Mutating an antibody against the RNA-binding protein KhpA

The antibody in this study covered a compact patch of bacterial KhpA: a short helical stretch, a glycine-rich loop and the beginning of the next helix. That surface offered exposed backbone, a few hydrophobic side chains, an aspartate at one end and several arginines toward the other.

The target sequence: MTPPRKPTCQTPTTRNSPDPIGEWSVKELVEYIAKLLVDSPDEVSVGEGLVGRTTIIELSVAPDDLGQVIGRQGRTARALRTVLAAAAARENGKAVLEIVE

The starting heavy and light variable domains: VH: QVQLQQPGAELVQPGTSVRLSCKASGYRFNNYIMHWVKQRPGQGLEWIGEIAIWNDNINYNEKFKTKATLTVDKSSSTAYMQLSSLTSEDSAVYYCTRDHLEVGPFEYWGQGTLVTVSA VL: DIQMTQSPASLSASVGETVTITCRASGNIGDKLAWYQQKQGKSPQLLVYNADKLADGVPSRFSGSESGTQYSLKINSLQPEDFGSYYCQHPGDDTYTFGSGTKLELK

This is the structural model for those sequences.
Amino acid sequence: MTPPRKPTCQTPTTRNSPDPIGEWSVKELVEYIAKLLVDSPDEVSVGEGLVGRTTIIELSVAPDDLGQVIGRQGRTARALRTVLAAAAARENGKAVLEIVE
Amino acid sequence: QVQLQQPGAELVQPGTSVRLSCKASGYRFNNYIMHWVKQRPGQGLEWIGEIAIWNDNINYNEKFKTKATLTVDKSSSTAYMQLSSLTSEDSAVYYCTRDHLEVGPFEYWGQGTLVTVSA
Amino acid sequence: DIQMTQSPASLSASVGETVTITCRASGNIGDKLAWYQQKQGKSPQLLVYNADKLADGVPSRFSGSESGTQYSLKINSLQPEDFGSYYCQHPGDDTYTFGSGTKLELK
């Protein structure tokens, strides 16, 4: 179901609404994905810092959820890092993921 | 401290099955992968397979796909390997071993169970 | 599938000597190479992971290195407790292939 369009101050029918997902920060993207991967989404916490021009995303999960985020041979963590790097590059930036225990 | 406890020995008849146990302690069992390794007397190491504890996902070495069955009991933090249709070629020490978090090499090893298949 | 060719099969040396054991991978595995030590009658123990990183508690006289598809384990100034068998392993590509092993014996 599509929400009603918000009126503008003039009568011209101009479409100005951006797509919602395209506005997510890299921090919000990581948080969303991590909550889908784990058994305890309420214990997901994502921190953000900056070292030089690189954004550092720190992901924390419940202690028993670490395996779900890392995955076999680190494949899930590597996929998450790839998605993060791509999202940051779309904004002409760099980001790295730190998974903390 | 991380410990993987295995029975020392099993004496079994040809054509039967045996289930080997590996009881884990000292770490969060759900976060790791358990591997099994075979070593015949005086021989090298052979990887049998792995089981990811958090979702029971299993990968086997093709050589062992019809020989070994991996399972886990999360409530007792115990991994199991059943060996079927035993022959003298199955006489060996069998190790359980836990991966290194994220990087994959086998960081902790059980003491091994010596399986002897004798007529 | 990646094959690991380990050499030598056996090696005799005296306490205080320096030895090198090698593994060659049949294809490009990068730094995904581990070394294990197994003393007679005991479980294997991890010595080196990611080609050149020492596992916790491993003495600094052990070192790993890589050059192309060749991987080396060097043991400086052998101690009595270093005699036993050594295995390389590629812990990846869903095969976890081990080398055939090197038995290090007291001369």
């Amino acid at each position: 179901m599509t929400p009603p369009r918000k009126p503008t101050c003039q009568t011209p029918t101009t479409r100005n609404s951006p797509d919602p997902i395209g506005e997510w920060s890299v921090k919000e993207l990581v948080e969303y994905i991590a909550k889908l991967l784990v058994d305890s989404p309420d214990e997901v916490s994502v921190g953000e810092g900056l070292v030089g021009r690189t954004t550092i995303i720190e992901l924390s999960v419940a202690p028993d959820d670490l395996g779900q985020v890392i995955g076999r041979q680190g494949r899930t963590a590597r996929a998450l890092r790839t998605v993060l790097a791509a999202a940051a590059a779309r904004e002409n930036g760099k980001a790295v993921l730190e998974i903390v225990e | 401290q991380v410990q993987l406890q295995q029975p020392g020995a099993e004496l079994v008849q040809p054509g039967t099955s045996v289930r080997l146990s590996c009881k884990a302690s000292g770490y969060r069992f759900n976060n790791y992968i358990m591997h099994w390794v075979k070593q015949r007397p005086g021989q090298g190491l052979e990887w049998i397979g792995e089981i990811a504890i958090w979702n029971d996902n299993i990968n086997y070495n093709e050589k062992f796909k019809t020989k070994a069955t991996l399972t886990v009991d999360k409530s007792s933090s115990t991994a199991y390997m059943q060996l079927s249709s035993l022959t003298s070629e199955d006489s060996a020490v069998y190790y359980c071993t836990r991966d290194h978090l994220e990087v994959g090499p086998f960081e902790y090893w059980g003491q091994g169970t010596l399986v002897t298949v004798s007529a | 599938d990646i094959q690991m060719t380990q050499s030598p099969a056996s090696l005799s040396a005296s306490v205080g000597e320096t030895v090198t054991i090698t593994c060659r991978a049949s294809g490009n595995i990068g730094d995904k190479l581990a070394w294990y030590q197994q003393k007679q009658g005991k479980s294997p123990q991890l010595l080196v992971y990611n080609a050149d990183k020492l596992a916790d508690g491993v003495p600094s006289r052990f070192s790993g290195s890589e050059s192309g598809t060749q991987y080396s384990l060097k043991i400086n100034s052998l101690q009595p407790e270093d005699f036993g068998s050594y295995y390389c392993q590629h812990p990846g590509d869903d095969t976890y292939t081990f080398g055939s092993g090197t038995k290090l014996e007291l001369k």

All structures and binding outcomes here were predicted by computer, and none was measured. Numbering runs sequentially along each chain, with no antibody numbering scheme. Antibody residues are marked heavy or light, and the rest belong to the target. Each round mutated the best design so far, called the reference, and was compared with it.

Round 1 tried heavy N31R, and computed binding dropped sharply. In the first heavy loop, the asparagine had hydrogen-bonded to the backbone of target P63, L66 and G67 while resting against D64, L66 and G67. The variant could not be placed reliably on the target. A long, charged arginine probably could not reproduce the close fit of a short amide.

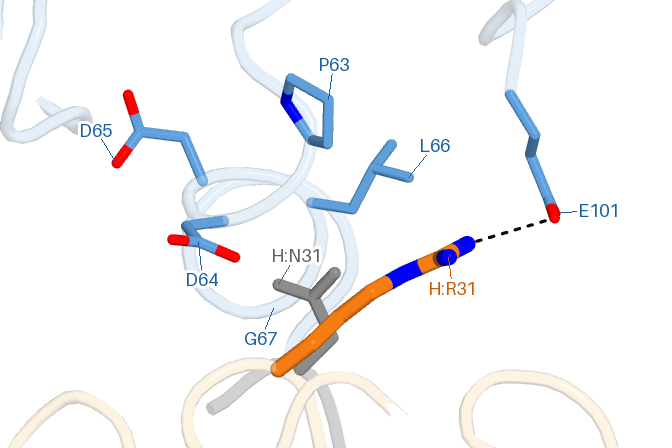
Heavy N31R beside target P63 to G67 and E101, with the old side chain gray, the new one orange and the target's residues blue. The close-ups each come from a single predicted structure, whose polar contacts are dashed; only those that persist from model to model count as bonds in the text.

Round 2 paired heavy R28D with heavy I33Q and ranked worse. Heavy R28 had lain against target P63 and formed a salt bridge with D64, while heavy I33 touched R72. No dependable structure emerged. An aspartate facing D64 would swap attraction for repulsion, although the glutamine may also have contributed.

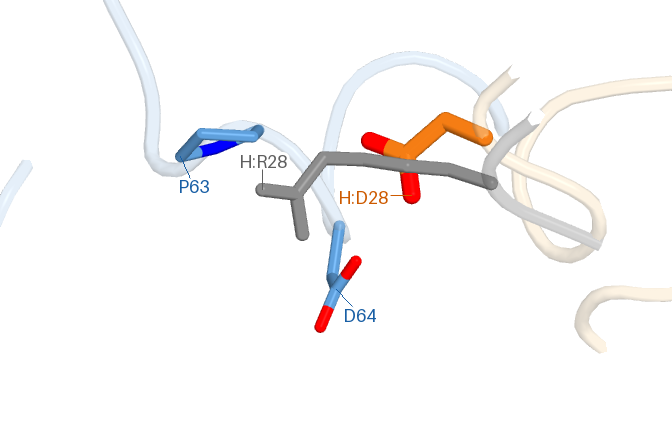
Heavy R28D with target P63 and D64.

In round 3, heavy L101H with light G92L came out far behind in the prediction. The leucine, in the third heavy loop, had made hydrophobic contact with target L66 and I70, and the glycine, in the third light loop, had only grazed Q73. The binding geometry became uncertain. Histidine may have been too polar for that patch, or the new leucine may have disturbed the light loop.

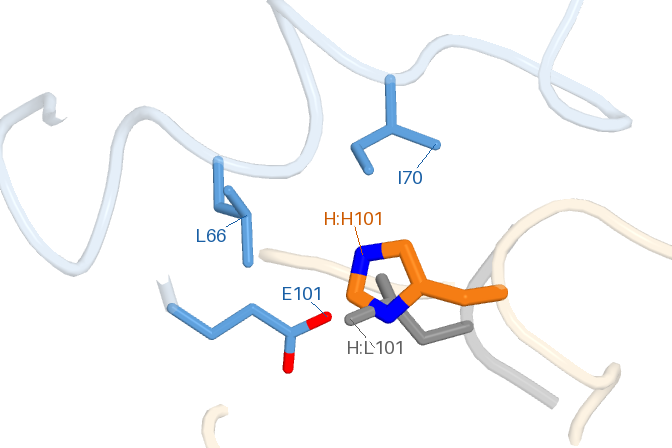
Heavy L101H with target L66, I70 and E101.

Round 4 made heavy W54Y, which ranked better. The tryptophan, in the second heavy loop, had covered target G67, Q68, G71 and R72. Tyrosine still covered the first three and added a hydrogen bond to the R72 backbone. Elsewhere, heavy E102 gained a backbone-to-backbone hydrogen bond with G74 and the light P91 backbone bonded to Q73, though light D94 lost its salt bridge with R75. The smaller ring with its hydroxyl seemed well suited to a loop with so much exposed backbone. This design became the reference.

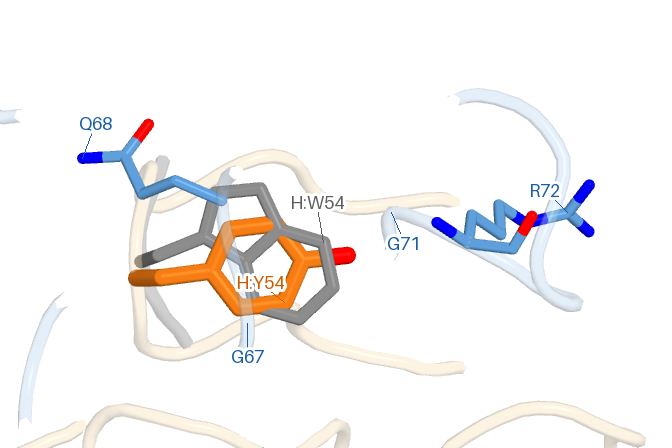
Heavy W54Y with target G67, Q68, G71 and R72.

Round 5 combined heavy L101E and light Y96N, and was predicted to weaken binding greatly. Light Y96, in the third light loop, had been hydrogen-bonding to target R72 and Q73, and heavy L101 had still rested on L66 and I70. The variant had no trustworthy placement. Burying a charge against two hydrophobic residues is usually costly, but this pair could not separate that effect from the loss of the tyrosine.

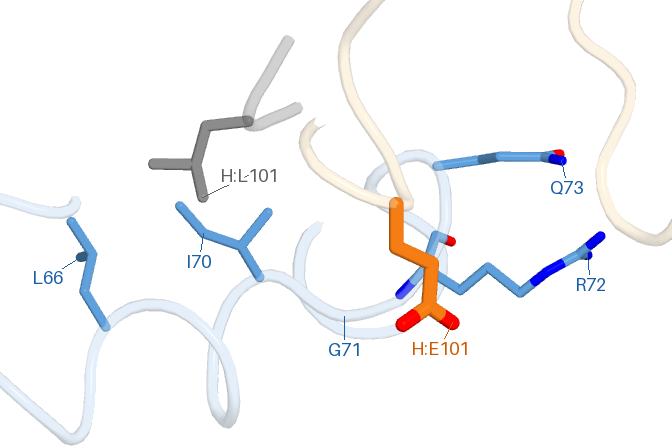
Heavy L101E laid onto the earlier design's pose, with target L66, I70, G71, R72 and Q73.

With light Y96T alone, round 6 ranked about the same, and the reference stayed. Threonine gave up the bonds to target R72 and Q73 and made no lasting contact of its own. However, the backbones of light G92 and light D93 picked up hydrogen bonds to R72 and R75, respectively, which may have compensated. That the tyrosine could be spared hinted that heavy L101E was the larger problem in round 5, though threonine and asparagine need not behave alike.

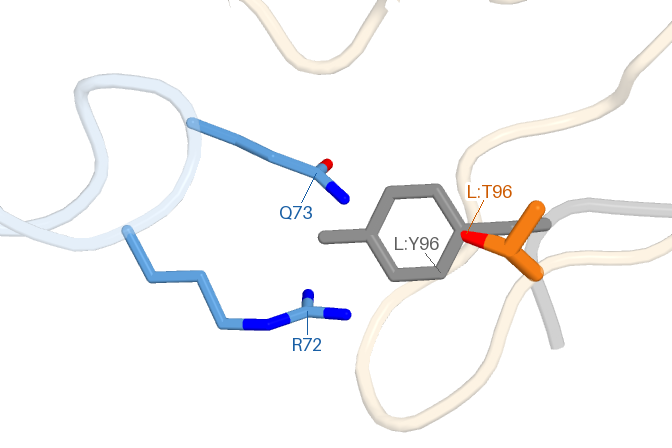
Light Y96T with target R72 and Q73.

Round 7 tested heavy N31F and ranked far worse, leaving no clear picture of the complex. A phenylalanine ring cannot make the asparagine's hydrogen bonds to the target backbone at P63, L66 and G67. Together with the arginine result, this suggested that the site needed a small polar side chain.

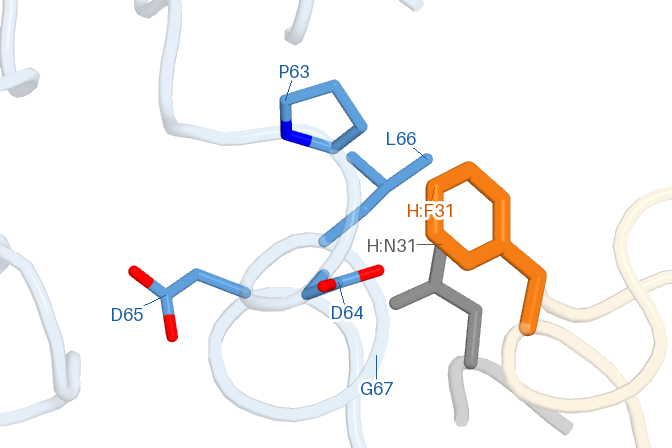
Heavy N31F with target P63 to G67.

Round 8 introduced heavy E50D and heavy F106L, and computed binding went up. At the base of the second heavy loop, the shorter aspartate kept the salt bridge with target R72 but no longer packed against it. Heavy N57 gained hydrogen bonds to R72, including one from its backbone, and the light D93 backbone bonded to R75, while light Y96 lost its bond to Q73. Heavy position 106, in the third loop, had no steady contact with the target before or after. The shorter acid may have let R72 settle among more partners, but neither mutation was tested alone. Both were carried into the new reference.

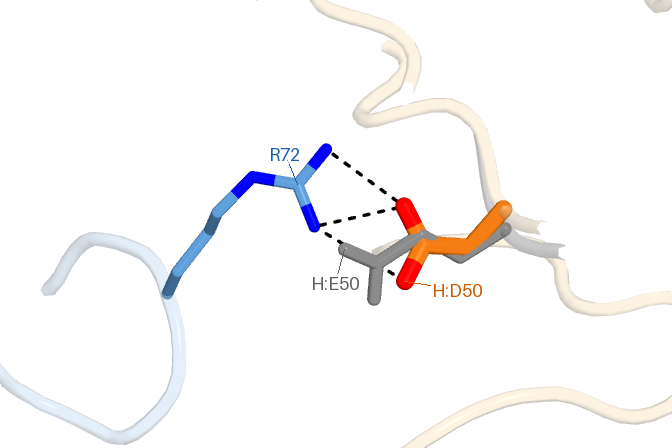
Heavy E50D with target R72.

Light D93R, in round 9, left computed binding essentially unchanged and was not kept. The backbone hydrogen bond to target R75 survived, as a bond that needs no particular side chain can. The new arginine also lay against R75, bringing two positive charges close, so added contact and repulsion may have cancelled.

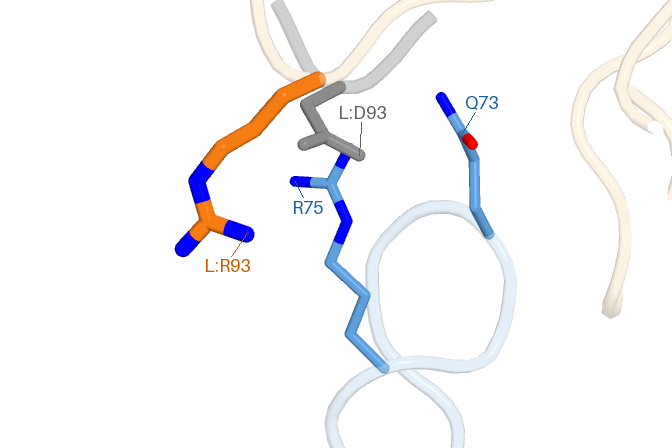
Light D93R with target Q73 and R75.

Round 10 made heavy N55E and came out behind in the prediction. The asparagine, in the second heavy loop, had just brushed target Q68, and the glutamate found no stable partner. Heavy Y54 gained contact with G71 and light D93 formed a salt bridge with R75, so the contacts did not explain the decline.

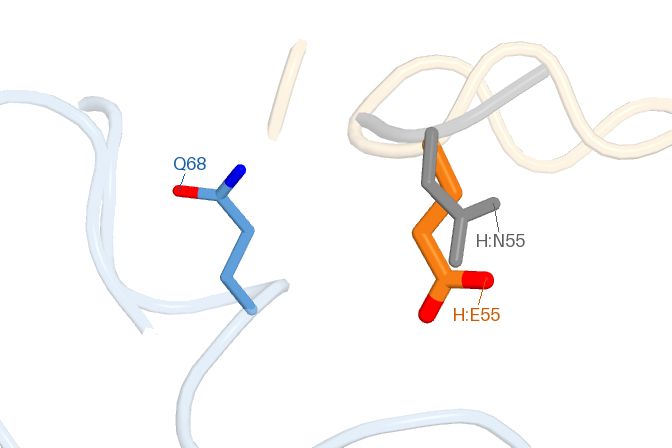
Heavy N55E with target Q68.

For heavy N31L with light D94W in round 11, computed binding fell steeply. Light D94 had been only marginally in touch with target R75, whereas heavy N31 had held its backbone bonds to P63, L66 and G67. The variant's position could not be resolved with confidence. Leucine is near asparagine in size but has no polar side-chain atoms, so losing those bonds was a likely cause, though the tryptophan could have added to it.

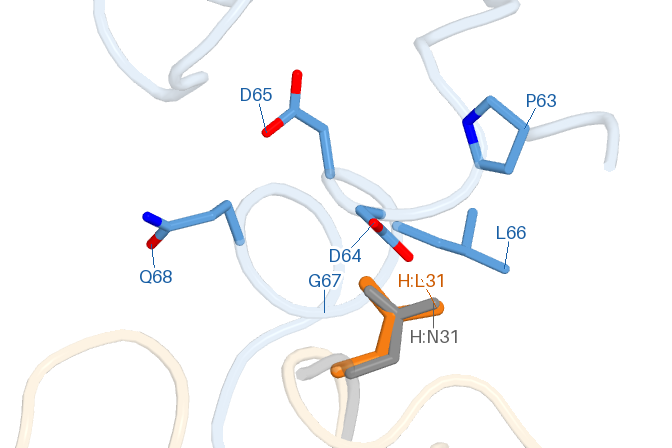
Heavy N31L laid onto the earlier design's pose, with target P63 to Q68.

Round 12, heavy I33Y plus light D94M, ranked worse. The tyrosine lay against target R72 as the isoleucine had, and light position 94 traded its faint contact with R75 for a backbone bond to R72. Heavy N59 and light D93 also gained contacts with R72, and light K32 bonded to Q73. Yet heavy Y54 and heavy N57 lost their hydrogen bonds to R72. The new arrangement around this arginine was apparently a poorer one, and either mutation could have caused it.

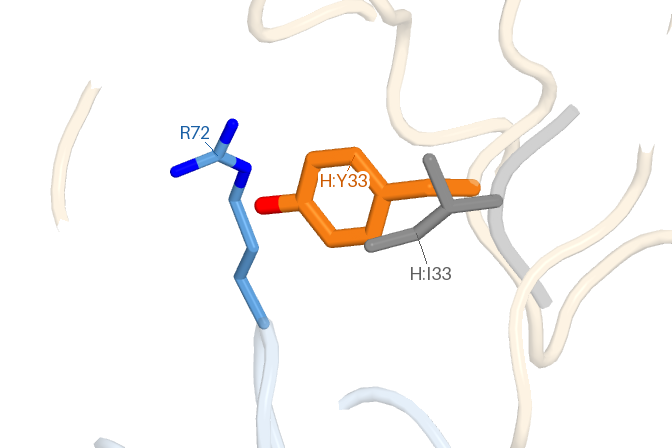
Heavy I33Y with target R72.

Heavy N59G, in round 13, was predicted to weaken binding. Both residues made only glancing contact with target R72, and the variant even gained a light D93 salt bridge with R75 and a light Y96 bond to Q73. Those contacts gave no reason for the result. Glycine may have loosened the strand following the second heavy loop.

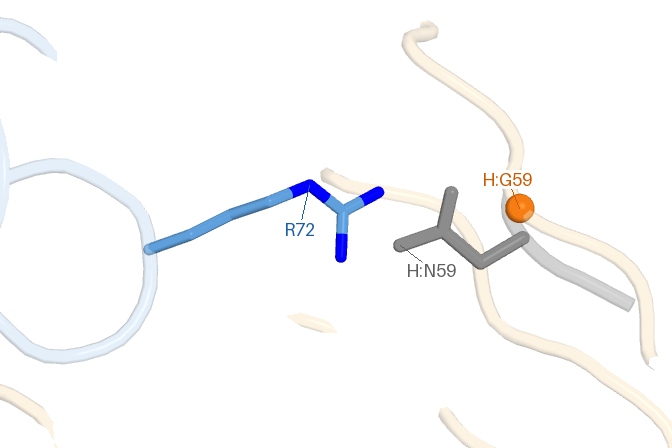
Heavy N59G with target R72.

Round 14 tried light P91L, which came out ahead in the prediction. The proline's backbone had hydrogen-bonded to target Q73. Leucine scarcely reached that residue, but light Y96 regained its bond to it. The benefit was probably indirect, perhaps because removing the rigid proline let the third light loop adjust. This became the reference.

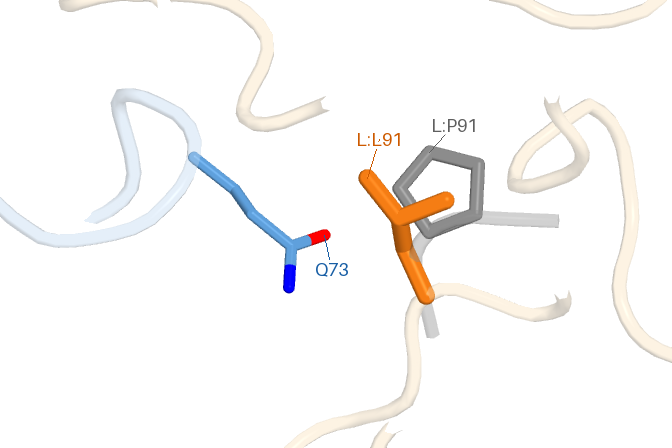
Light P91L with target Q73.

In round 15, heavy N57V ranked about level with the reference and was not adopted. Valine lost the asparagine's hydrogen bonds to target R72 and kept only slight contact. Those bonds evidently mattered less than their appearance in round 8 had suggested.

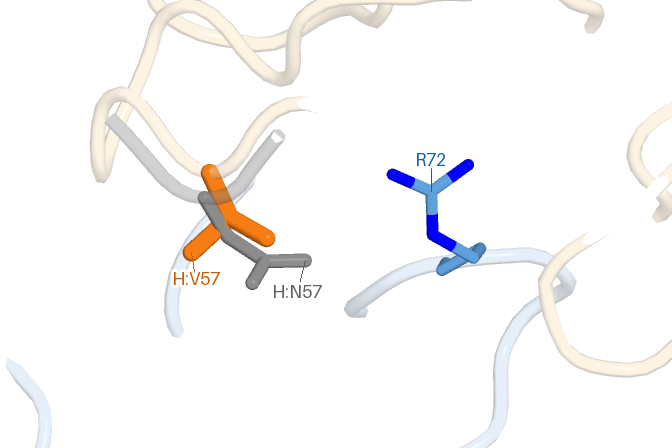
Heavy N57V with target R72.

The best design overall was the one from round 14, carrying heavy W54Y, heavy E50D, heavy F106L and light P91L. It ranked far better than the start, and its interface was predicted with confidence.

Its sequence: VH: QVQLQQPGAELVQPGTSVRLSCKASGYRFNNYIMHWVKQRPGQGLEWIGDIAIYNDNINYNEKFKTKATLTVDKSSSTAYMQLSSLTSEDSAVYYCTRDHLEVGPLEYWGQGTLVTVSA VL: DIQMTQSPASLSASVGETVTITCRASGNIGDKLAWYQQKQGKSPQLLVYNADKLADGVPSRFSGSESGTQYSLKINSLQPEDFGSYYCQHLGDDTYTFGSGTKLELK

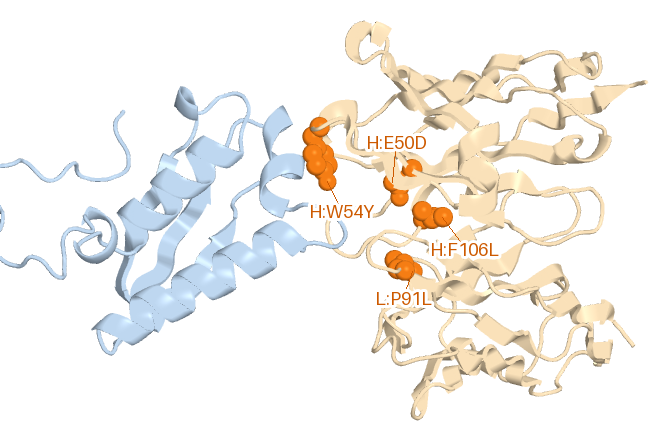
The final complex, with the target pale blue, the antibody pale orange and the side chains that differ from the start as orange spheres.

On the helical stretch of this target, the predictions favored a small amide at heavy 31 bonding to the backbone of P63, L66 and G67. Beside it, the best design kept heavy R28 opposite D64 and the hydrophobic heavy L101 on L66 and I70, although both were only ever mutated alongside another residue. Around target R72, the predictions favored tyrosine over tryptophan at heavy 54, along with a compact heavy I33 and an acid at heavy 50, where aspartate came out ahead together with heavy F106L. Target Q73, G74 and R75 were held largely through the antibody's backbone. Nearby, light 93 and light 96 each tolerated a very different side chain, and light 91 did better as leucine than as proline.

The predictions argued most strongly against bulky or nonpolar residues at heavy 31 and, less directly, against polar or charged ones at heavy 101. They also disfavored glutamate at heavy 55, glycine at heavy 59, and the pair of mutations that put an acid opposite target D64.